The target was a LysR family transcriptional regulator from Pseudomonadota, possibly a single domain of it.

Target sequence: MDSLKGMAIFATVVDKGSMAAAAQSLGMTPSAVSQQIRKLESRAQVTLLHRTTRRLTLTEAGEAFYRSCAQMLAIAEEAERRLGEWRDAPVGELRLAAPVGFSGTLITQALKPLLENHRQLRLQLFFQDERIDLVAERIDLAIRVGNLSDSSLVARHLGDWS

Starting antibody Fv, numbered sequentially along each chain: VH: QVQLPESGPRLVKPSETLSLTCSVSGESIDSANYAWTWIRQHPGKGLEWIGNIRALGKTSYSPSLKTRLTISIDTSKNQFYLRLNSATAADTAVYYCARRNAFRPEGPDDLPGLEVWGQGTTVTVSS VL: DIVMTQSPLSLPVTPGEPASISCRSSQSLLDSDGNTYLDWYLQKPGQSPQLLIYLVSNRASGVPDRFSGSGSGTYFTLKISRVEAEDVGVYYCMQDDLFLSTFGQGTKVEIK

Structure prediction before any mutation:
């Protein structure tokens, strides 16, 4: 885990263009940022960042390592964004079962506003006339026509279909 | 020797997209050590920073242009590009590309910000 | 966003005499790293801009020592100790930032 922290710090230094700017972004001191980069270089026995005669520059190893560090940071940031969306809006996958006669008709039109308002929500539709095992197929909602003999499920009458 | 010639149409009609190319020679554009920058100069007025593109396609845009602006890069051609949508007469300018060091200078021996400039290309937006 | 304001906007000069241009920023350019990111550029007639001064007071390579920069915080000055004919053009101060750089309006220096 210490290497992941160093990788994130290194990518931030490159992205911000200085140790001081990275420190501000990370809530660290500039000396702590510099120490973390030196620690990373010492452990790998590789120089990633030159302070040569004319400027701060990435070494060839630093260029290559930066690409990996940037990918790791991007994945972490995306993961945090998705967690925030779970808190604030319906997201994830809704698995719906319905009779074959419902395909491409009223169900699609009825669900359109939900999908338009919640772009992170994915909908899987299973159209079949056989009694599907709702638990085994992980169905969240089933639309059925006819008699319901199993009282272990919660049902709501939607209307009469002809 | 690093050179940054700009190219593209000199006349753009209003509402169309202004598109320019900067062709980099003398070094590889595929480096996190530099930011590849667009700057423009309006007739009889001063310089305006437009934005830049850095390694991995990271961009920074002037807030006044951000909603219309795309800067992109093609490392296989060693080129970066400016696209400015919905052009108006206010976009008439000389457009420059420039190379900036992606890292801040730390002292008097360091290379400074916008150290290499193209020669500029004039774009006119009119009917 | 930082606003950079130059004064004067037009500066007629006599060769051999000193010249001074000021630049004011809407907020301090002193960074948390202790540096002040203020540059000066010269655009000679018919040319692209060229860097003169960076970090307030450091001359770029090849820039004559008659050019000097000074200042701190929000107020900066470019001085030419003895103006020469080749010094004509438009001078710009710039707040230097990787994510958003801002130019002053420019000062046109020309021979009287």
């Amino acid at each position: 885990m210490d290497s992941l922290k160093g990788m994130a710090i290194f990518a931030t230094v490159v992205d911000k263009g200085s140790m001081a700017a990275a420190a501000q972004s990370l809530g660290m001191t500039p000396s702590a940022v510099s120490q973390q980069i030196r620690k990373l270089e010492s452990r790998a026995q590789v120089t990633l960042l030159h302070r040569t005669t004319r400027r701060l520059t990435l070494t060839e190893a630093g260029e290559a390592f930066y690409r990996s560090c940037a990918q790791m940071l991007a994945i972490a940031e995306e993961a945090e964004r998705r967690l925030g969306e779970w808190r604030d809006a319906p997201v994830g996958e809704l698995r719906l079962a319905a009779p074959v006669g419902f395909s491409g008709t009223l169900i699609t039109q009825a669900l359109k506003p939900l999908l338009e308002n919640h772009r992170q929500l994915r909908l899987q539709l299973f159209f079949q006339d056989e009694r599907i095992d709702l638990v085994a197929e992980r169905i969240d909602l089933a639309i059925r026509v006819g008699n319901l003999s199993d009282s272990s499920l919660v049902a709501r009458h939607l209307g009469d279909w002809s | 020797q690093v050179q940054l010639p700009e190219s593209g149409p000199r006349l753009v009609k209003p509402s169309e997209t202004l598109s320019l190319t900067c062709s980099v020679s003398g070094e590889s554009i595929d480096s996190a050590n530099y930011a590849w920058t667009w700057i423009r100069q309006h007739p009889g007025k001063g310089l305006e920073w437009i934005g830049n593109i850095r390694a991995l396609g990271k961009t920074s845009y002037s807030p006044s242009l951000k909603t219309r602006l795309t800067i992109s890069i093609d490392t296989s051609k060693n080129q970066f590009y400016l696209r400015l949508n919905s052009a108006t007469a206010a976009d008439t300018a000389v457009y420059y590309c420039a190379r900036r060091n992606a890292f801040r200078p730390e002292g008097p021996d360091d290379l400074p910000g916008l150290e290499v400039w193209g020669q500029g290309t004039t774009v006119t937006v009119s009917s | 966003d930082i606003v950079m304001t130059q004064s004067p906007l037009s500066l007629p000069v006599t060769p051999g005499e000193p010249a001074s241009i000021s630049c004011r920023s809407s907020q301090s350019l002193l960074d948390s790293d202790g540096n002040t990111y203020l540059d000066w550029y010269l655009q000679k007639p018919g040319q692209s801009p060229q860097l003169l001064i960076y970090l307030v007071s450091n001359r770029a390579s090849g820039v004559p020592d008659r050019f000097s920069g000074s200042g701190s915080g929000t107020y900066f000055t470019l001085k030419i100790s003895r103006v020469e004919a080749e010094d004509v053009g438009v001078y710009y101060c710039m707040q230097d930032d990787l994510f958003l750089s801002t130019f002053g309006q420019g000062t046109k220096v020309e021979i009287k």

All structures and binding outcomes described here were computed, and none was measured experimentally.

The first trial put lysine in place of heavy-chain Ala102, a CDR-H3 residue that grazed the target's Gly17. The variant ranked level with the starting design, which remained the working design. Lysine lay against target Val14 and Asp15 and hydrogen-bonded to the Val14 backbone, perhaps gaining only enough to pay for immobilizing a flexible side chain.

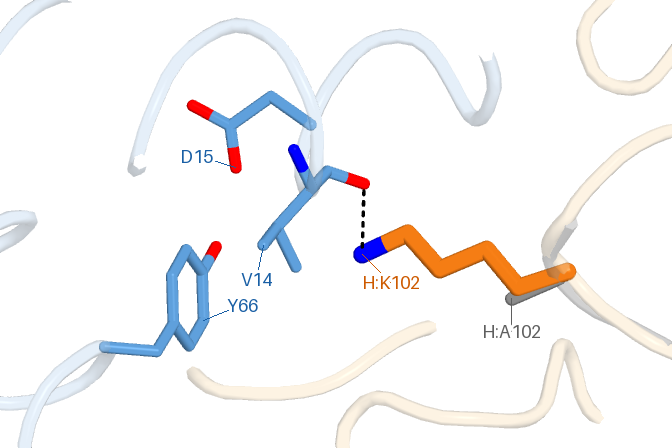
Lysine (orange) in place of heavy-chain Ala102 (gray), with target Val14, Asp15 and Tyr66 (blue). In every panel, a dashed line is a polar contact in that particular model; only those that persist from model to model count as bonds in the text.

Serine was tried in place of heavy-chain Asp30, which formed a salt bridge from CDR-H1 to target Arg67. Predicted binding was essentially unchanged, and aspartate was kept. Serine made no steady contact, and a backbone hydrogen bond between heavy-chain Leu111 and target Arg54 also disappeared. The salt bridge apparently contributed little.

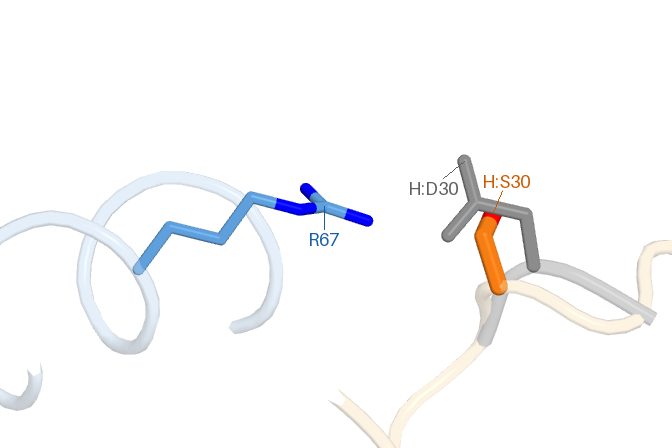
Serine in place of heavy-chain Asp30, with target Arg67.

Glutamate in place of the same Asp30 preserved the charge facing Arg67 on a longer side chain. It too left the ranking about the same and was set aside. Glutamate only brushed Arg67, and the Leu111 bond was again lost, reinforcing the impression that this ion pair was dispensable.

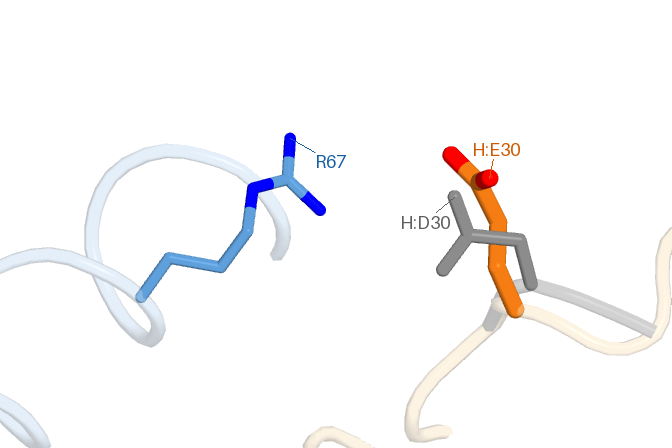
Glutamate in place of heavy-chain Asp30, with target Arg67.

The next trial placed serine at heavy-chain Asp110 in CDR-H3, which rested against the target's loop residues Arg54 and Arg55 and hydrogen-bonded to their backbones. This mutation was predicted to improve binding and entered the working design. Serine bonded to the Arg54 backbone, heavy-chain Asp109 came against that arginine, and the Leu111 bond was lost. The contacts did not clearly explain the gain, although the aspartate had formed no salt bridge and may have been costly to strip of water.

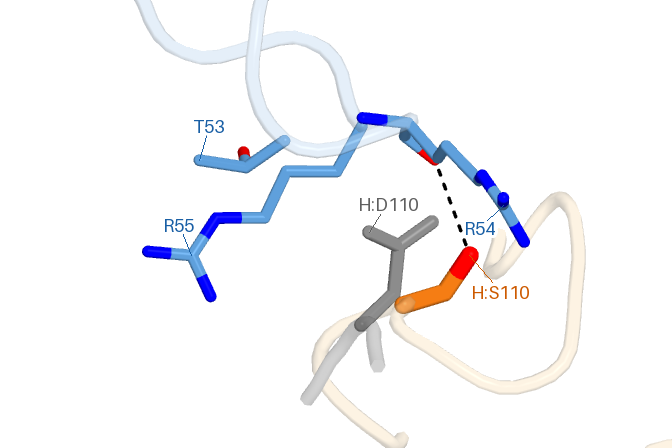
Serine in place of heavy-chain Asp110, with target Thr53, Arg54 and Arg55.

Alanine was introduced in place of heavy-chain Pro105, a CDR-H3 residue without steady target contact. The variant ranked lower and was dropped. Alanine made no steady contact either, though heavy-chain Glu106 now met target Leu56. Proline restricts the backbone and may have helped hold the loop in shape.

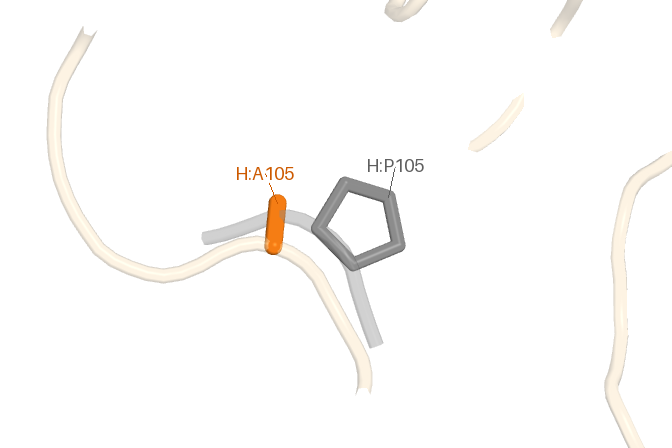
Alanine in place of heavy-chain Pro105, with no target residue close enough to be drawn.

Tyrosine was then tested in place of heavy-chain Ala102, at the edge of target Gly17. The result was expected to be a much weaker binder, so alanine stayed. Tyrosine contacted Val14 and Gly17 and hydrogen-bonded to the Val14 and Asp15 backbones. Heavy-chain Phe103 reached target Thr57, but heavy-chain Lys58 no longer lay against Asp15. A rigid ring probably disturbed a space to which flexible lysine could adapt.

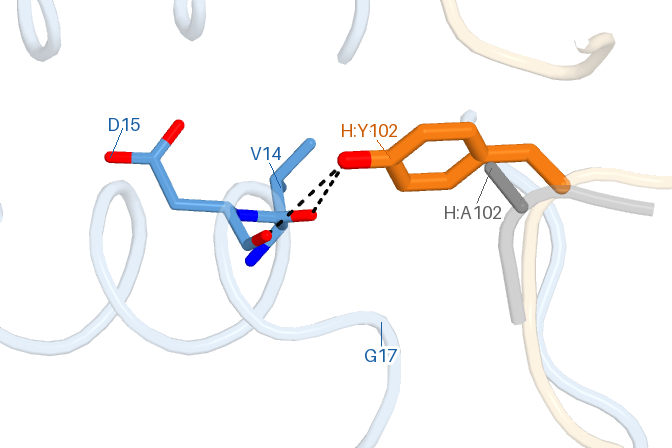
Tyrosine in place of heavy-chain Ala102, with target Val14, Asp15 and Gly17.

In CDR-L1, proline was put in place of light-chain Ser32, which hydrogen-bonded to target Gln24. The ranking hardly moved, and serine was retained. Proline leaned on Gln24 without the bond, suggesting that the bond was not essential.

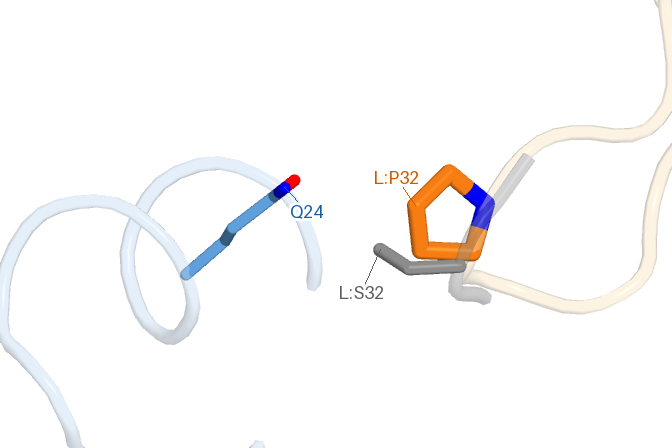
Proline in place of light-chain Ser32, with target Gln24.

Another trial used tryptophan in place of light-chain Phe99, whose ring lay against target Lys16 from CDR-L3. It was predicted to impair binding severely and was rejected. Tryptophan still met Lys16, so the contacts gave no explanation, though the larger ring may have fitted poorly.

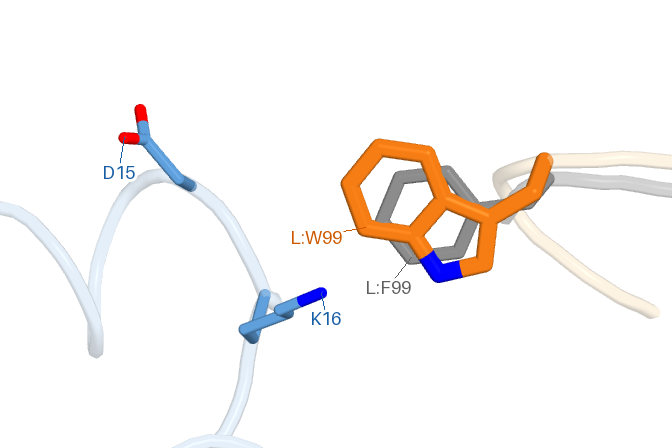
Tryptophan in place of light-chain Phe99, with target Asp15 and Lys16.

Tyrosine was tried in place of the neighboring light-chain Leu98, which lightly touched target Asp15 and Lys16. This design ranked below the working design and went no further. Although heavy-chain Phe103 gained contact with target Leu49, tyrosine had no steady partner, and its extra bulk may have unsettled CDR-L3.

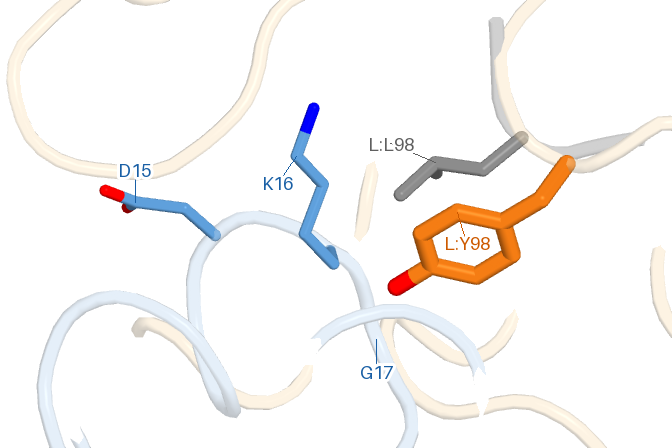
Tyrosine in place of light-chain Leu98, with target Asp15, Lys16 and Gly17.

Serine was placed at heavy-chain Asn33, a CDR-H1 residue that touched target Leu58 and hydrogen-bonded to both its backbone and Glu63. A weaker binder was expected, and asparagine was kept. Serine held the Leu58 bond and met Thr57 but lost Glu63. Elsewhere, heavy-chain Arg54 bonded to the target's Val14 backbone, and Asp109 left the target's Arg54. Serine was probably too short to bridge the target's strand and helix as the amide had.

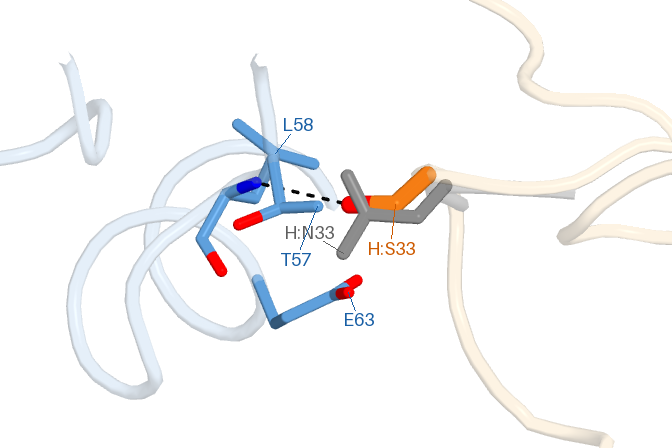
Serine in place of heavy-chain Asn33, with target Thr57, Leu58 and Glu63.

Lysine was next put in place of light-chain Ser32, the hydrogen-bond partner of target Gln24. Predicted binding stayed about level, and the mutation was not adopted. Lysine rested against Gln24, while heavy-chain Ser110 settled against target Arg54. Light-chain position 32 again appeared tolerant.

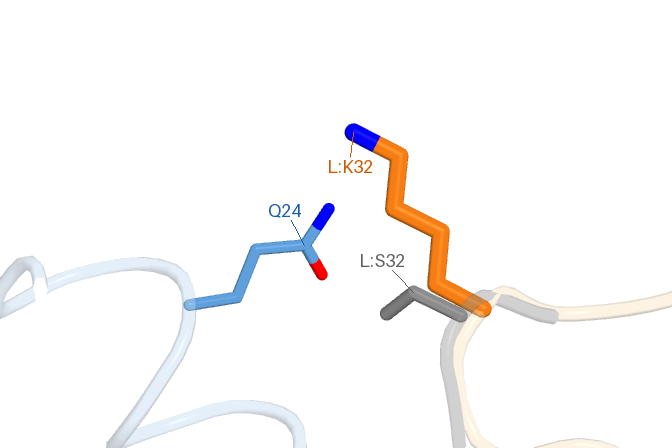
Lysine in place of light-chain Ser32, with target Gln24.

Glycine was tested in place of heavy-chain Ala32, which touched target Tyr66 and bonded to Glu63 through its backbone. The two designs ranked alike, so alanine remained. Glycine kept the Glu63 bond but lost Tyr66. New contacts may have compensated: heavy-chain Arg54 bonded to the Val14 backbone, Phe103 met Thr57, and Glu106 formed a backbone bond with target Arg54.

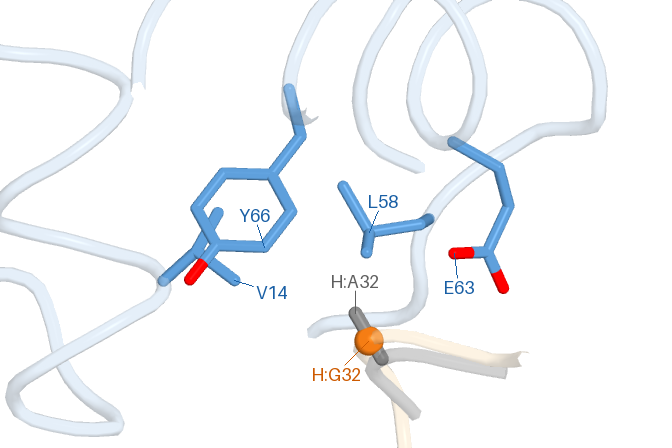
Glycine in place of heavy-chain Ala32, with target Val14, Leu58, Glu63 and Tyr66.

Tyrosine in place of light-chain Phe99 added a hydroxyl to the ring lying against target Lys16. The variant ranked lower and was discarded. Tyrosine hydrogen-bonded to the Asp15 backbone but gave up the Lys16 contact. Together with the tryptophan result, this suggested that phenylalanine's size and shape suited the site best.

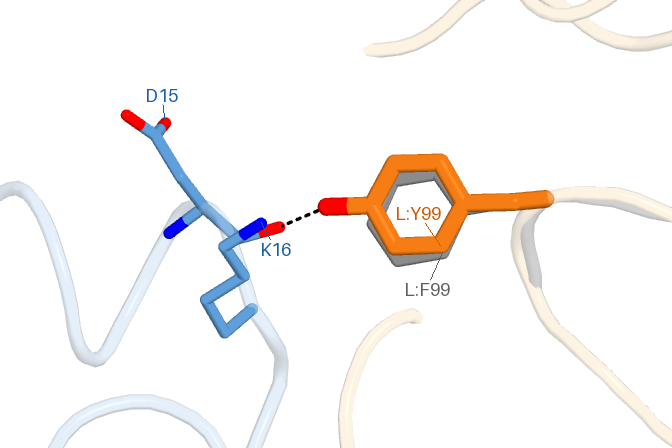
Tyrosine in place of light-chain Phe99, with target Asp15 and Lys16 and the old binder laid onto the new pose.

Methionine was introduced in place of heavy-chain Phe103, which sat in a largely nonpolar patch of target Val13, Val14, Gly17, Leu56 and Leu58. The mutation was predicted to improve binding and was carried forward. The pose shifted, with methionine leaving Val13, keeping the rest and adding Thr57. Heavy-chain Pro105 now met target Thr53 and Arg54, and heavy-chain Arg54 bonded to the Val14 backbone. Meanwhile, heavy-chain Arg104 lost contact with target Ser18, and Ser110 lost its bond to target Arg54. A flexible hydrophobic side chain probably let CDR-H3 settle more closely than the ring had.

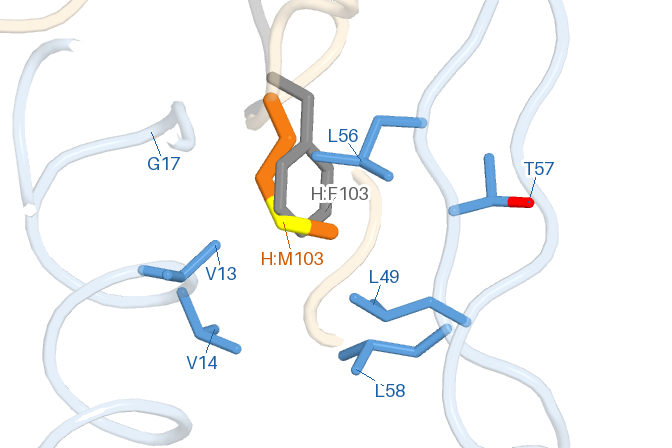
Methionine in place of heavy-chain Phe103, with target Val13, Val14, Gly17, Leu49, Leu56, Thr57 and Leu58.

Threonine was put in place of heavy-chain Ser31, which hydrogen-bonded to target Glu63. This variant ranked higher and became the working design. Threonine kept the bond, and the heavy-chain Asp30 backbone gained one to target Arg67. Contacts from heavy-chain Leu56 to Arg67 and from Asp109 to target Arg54 were lost. The branched side chain may have steadied CDR-H1 against the helix while still offering a hydroxyl.

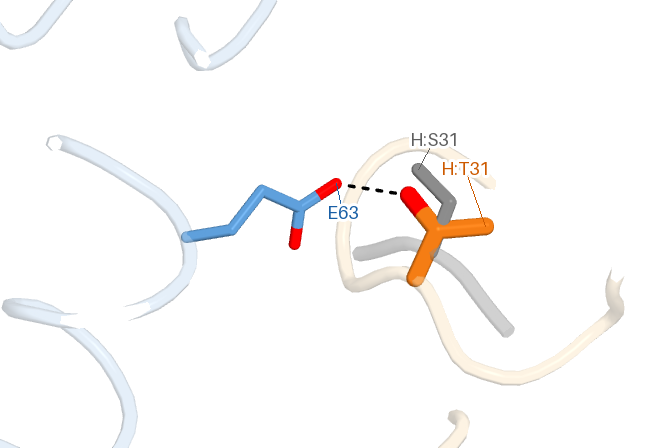
Threonine in place of heavy-chain Ser31, with target Glu63.

Glutamate was tried in place of light-chain Ser32, which by then only skimmed target Ala20 and Gln24. It made no appreciable difference to the ranking and was left out. Glutamate touched the same residues just as lightly, and the heavy-chain Asp30 backbone bond disappeared. The position seemed too peripheral for either charge to matter.

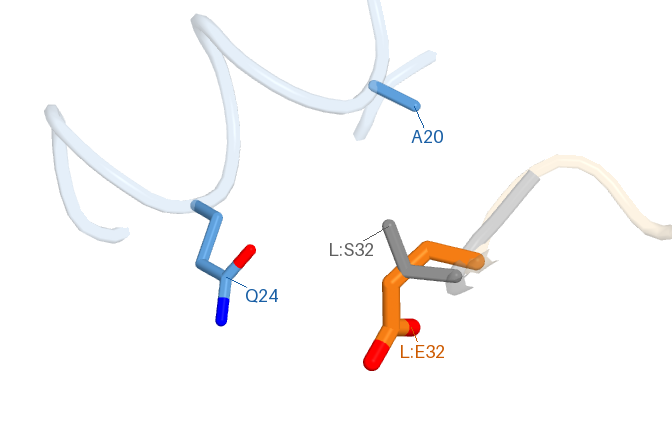
Glutamate in place of light-chain Ser32, with target Ala20 and Gln24.

Leucine was tested in place of heavy-chain Arg54, which reached from CDR-H2 to hydrogen-bond with the target's Val14 backbone. Binding was predicted to be impaired, so arginine stayed. Leucine made no steady contact, and the Asp30 backbone bond was lost as well. The shorter, nonpolar side chain could not donate a hydrogen bond, which likely accounted for part of the decline.

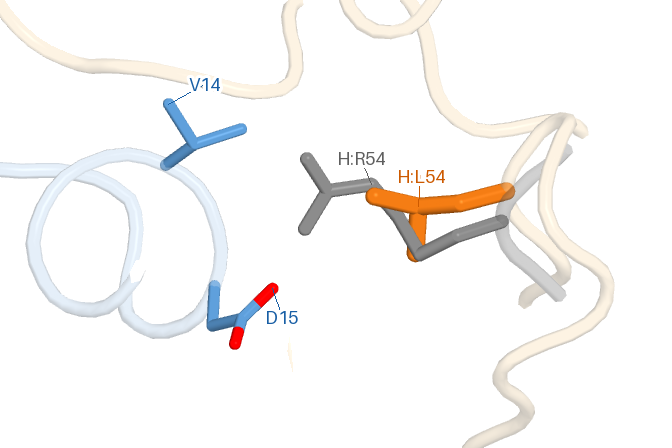
Leucine in place of heavy-chain Arg54, with target Val14 and Asp15.

The best design carried threonine in place of Ser31, methionine in place of Phe103 and serine in place of Asp110, all in the heavy chain. It ranked far higher than the starting design, and its interface was predicted with confidence.

Final sequence: VH: QVQLPESGPRLVKPSETLSLTCSVSGESIDTANYAWTWIRQHPGKGLEWIGNIRALGKTSYSPSLKTRLTISIDTSKNQFYLRLNSATAADTAVYYCARRNAMRPEGPDSLPGLEVWGQGTTVTVSS VL: DIVMTQSPLSLPVTPGEPASISCRSSQSLLDSDGNTYLDWYLQKPGQSPQLLIYLVSNRASGVPDRFSGSGSGTYFTLKISRVEAEDVGVYYCMQDDLFLSTFGQGTKVEIK

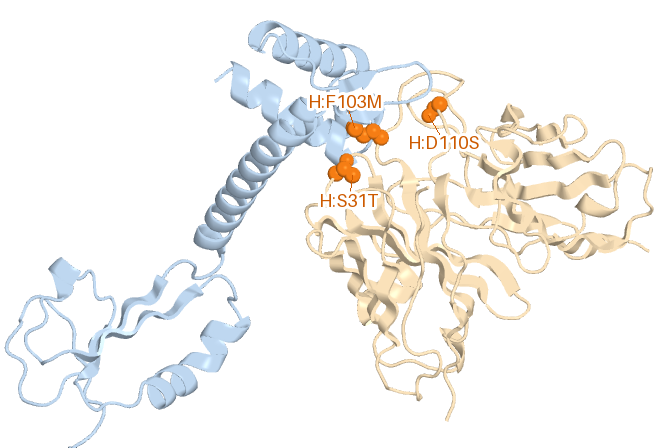
The final complex, with the target in pale blue, the binder in pale orange and the side chains that differ from the start as orange spheres.

For this target, the predictions favored a flexible hydrophobic side chain, methionine, at heavy-chain position 103 to cover the patch formed by target Val14, Gly17, Leu56, Thr57 and Leu58. Around target Glu63 they favored hydrogen-bond donors, namely heavy-chain Thr31 and Asn33, the latter also reaching the Leu58 backbone. Heavy-chain Arg54 suited the Val14 backbone, and light-chain Phe99 suited Lys16. Beside the target's Thr53–Arg55 loop, heavy-chain Pro105 was worth keeping, and neutral serine was preferred to aspartate at position 110 despite the nearby arginines.

Heavy-chain positions 30 and 32 and light-chain position 32 tolerated the mutations tried without benefiting from them. The predictions argued against shortening heavy-chain Asn33, replacing heavy-chain Arg54 with leucine, and adding aromatic bulk near target Val14 to Gly17 at heavy-chain position 102 or light-chain positions 98 and 99, even where it brought new hydrogen bonds.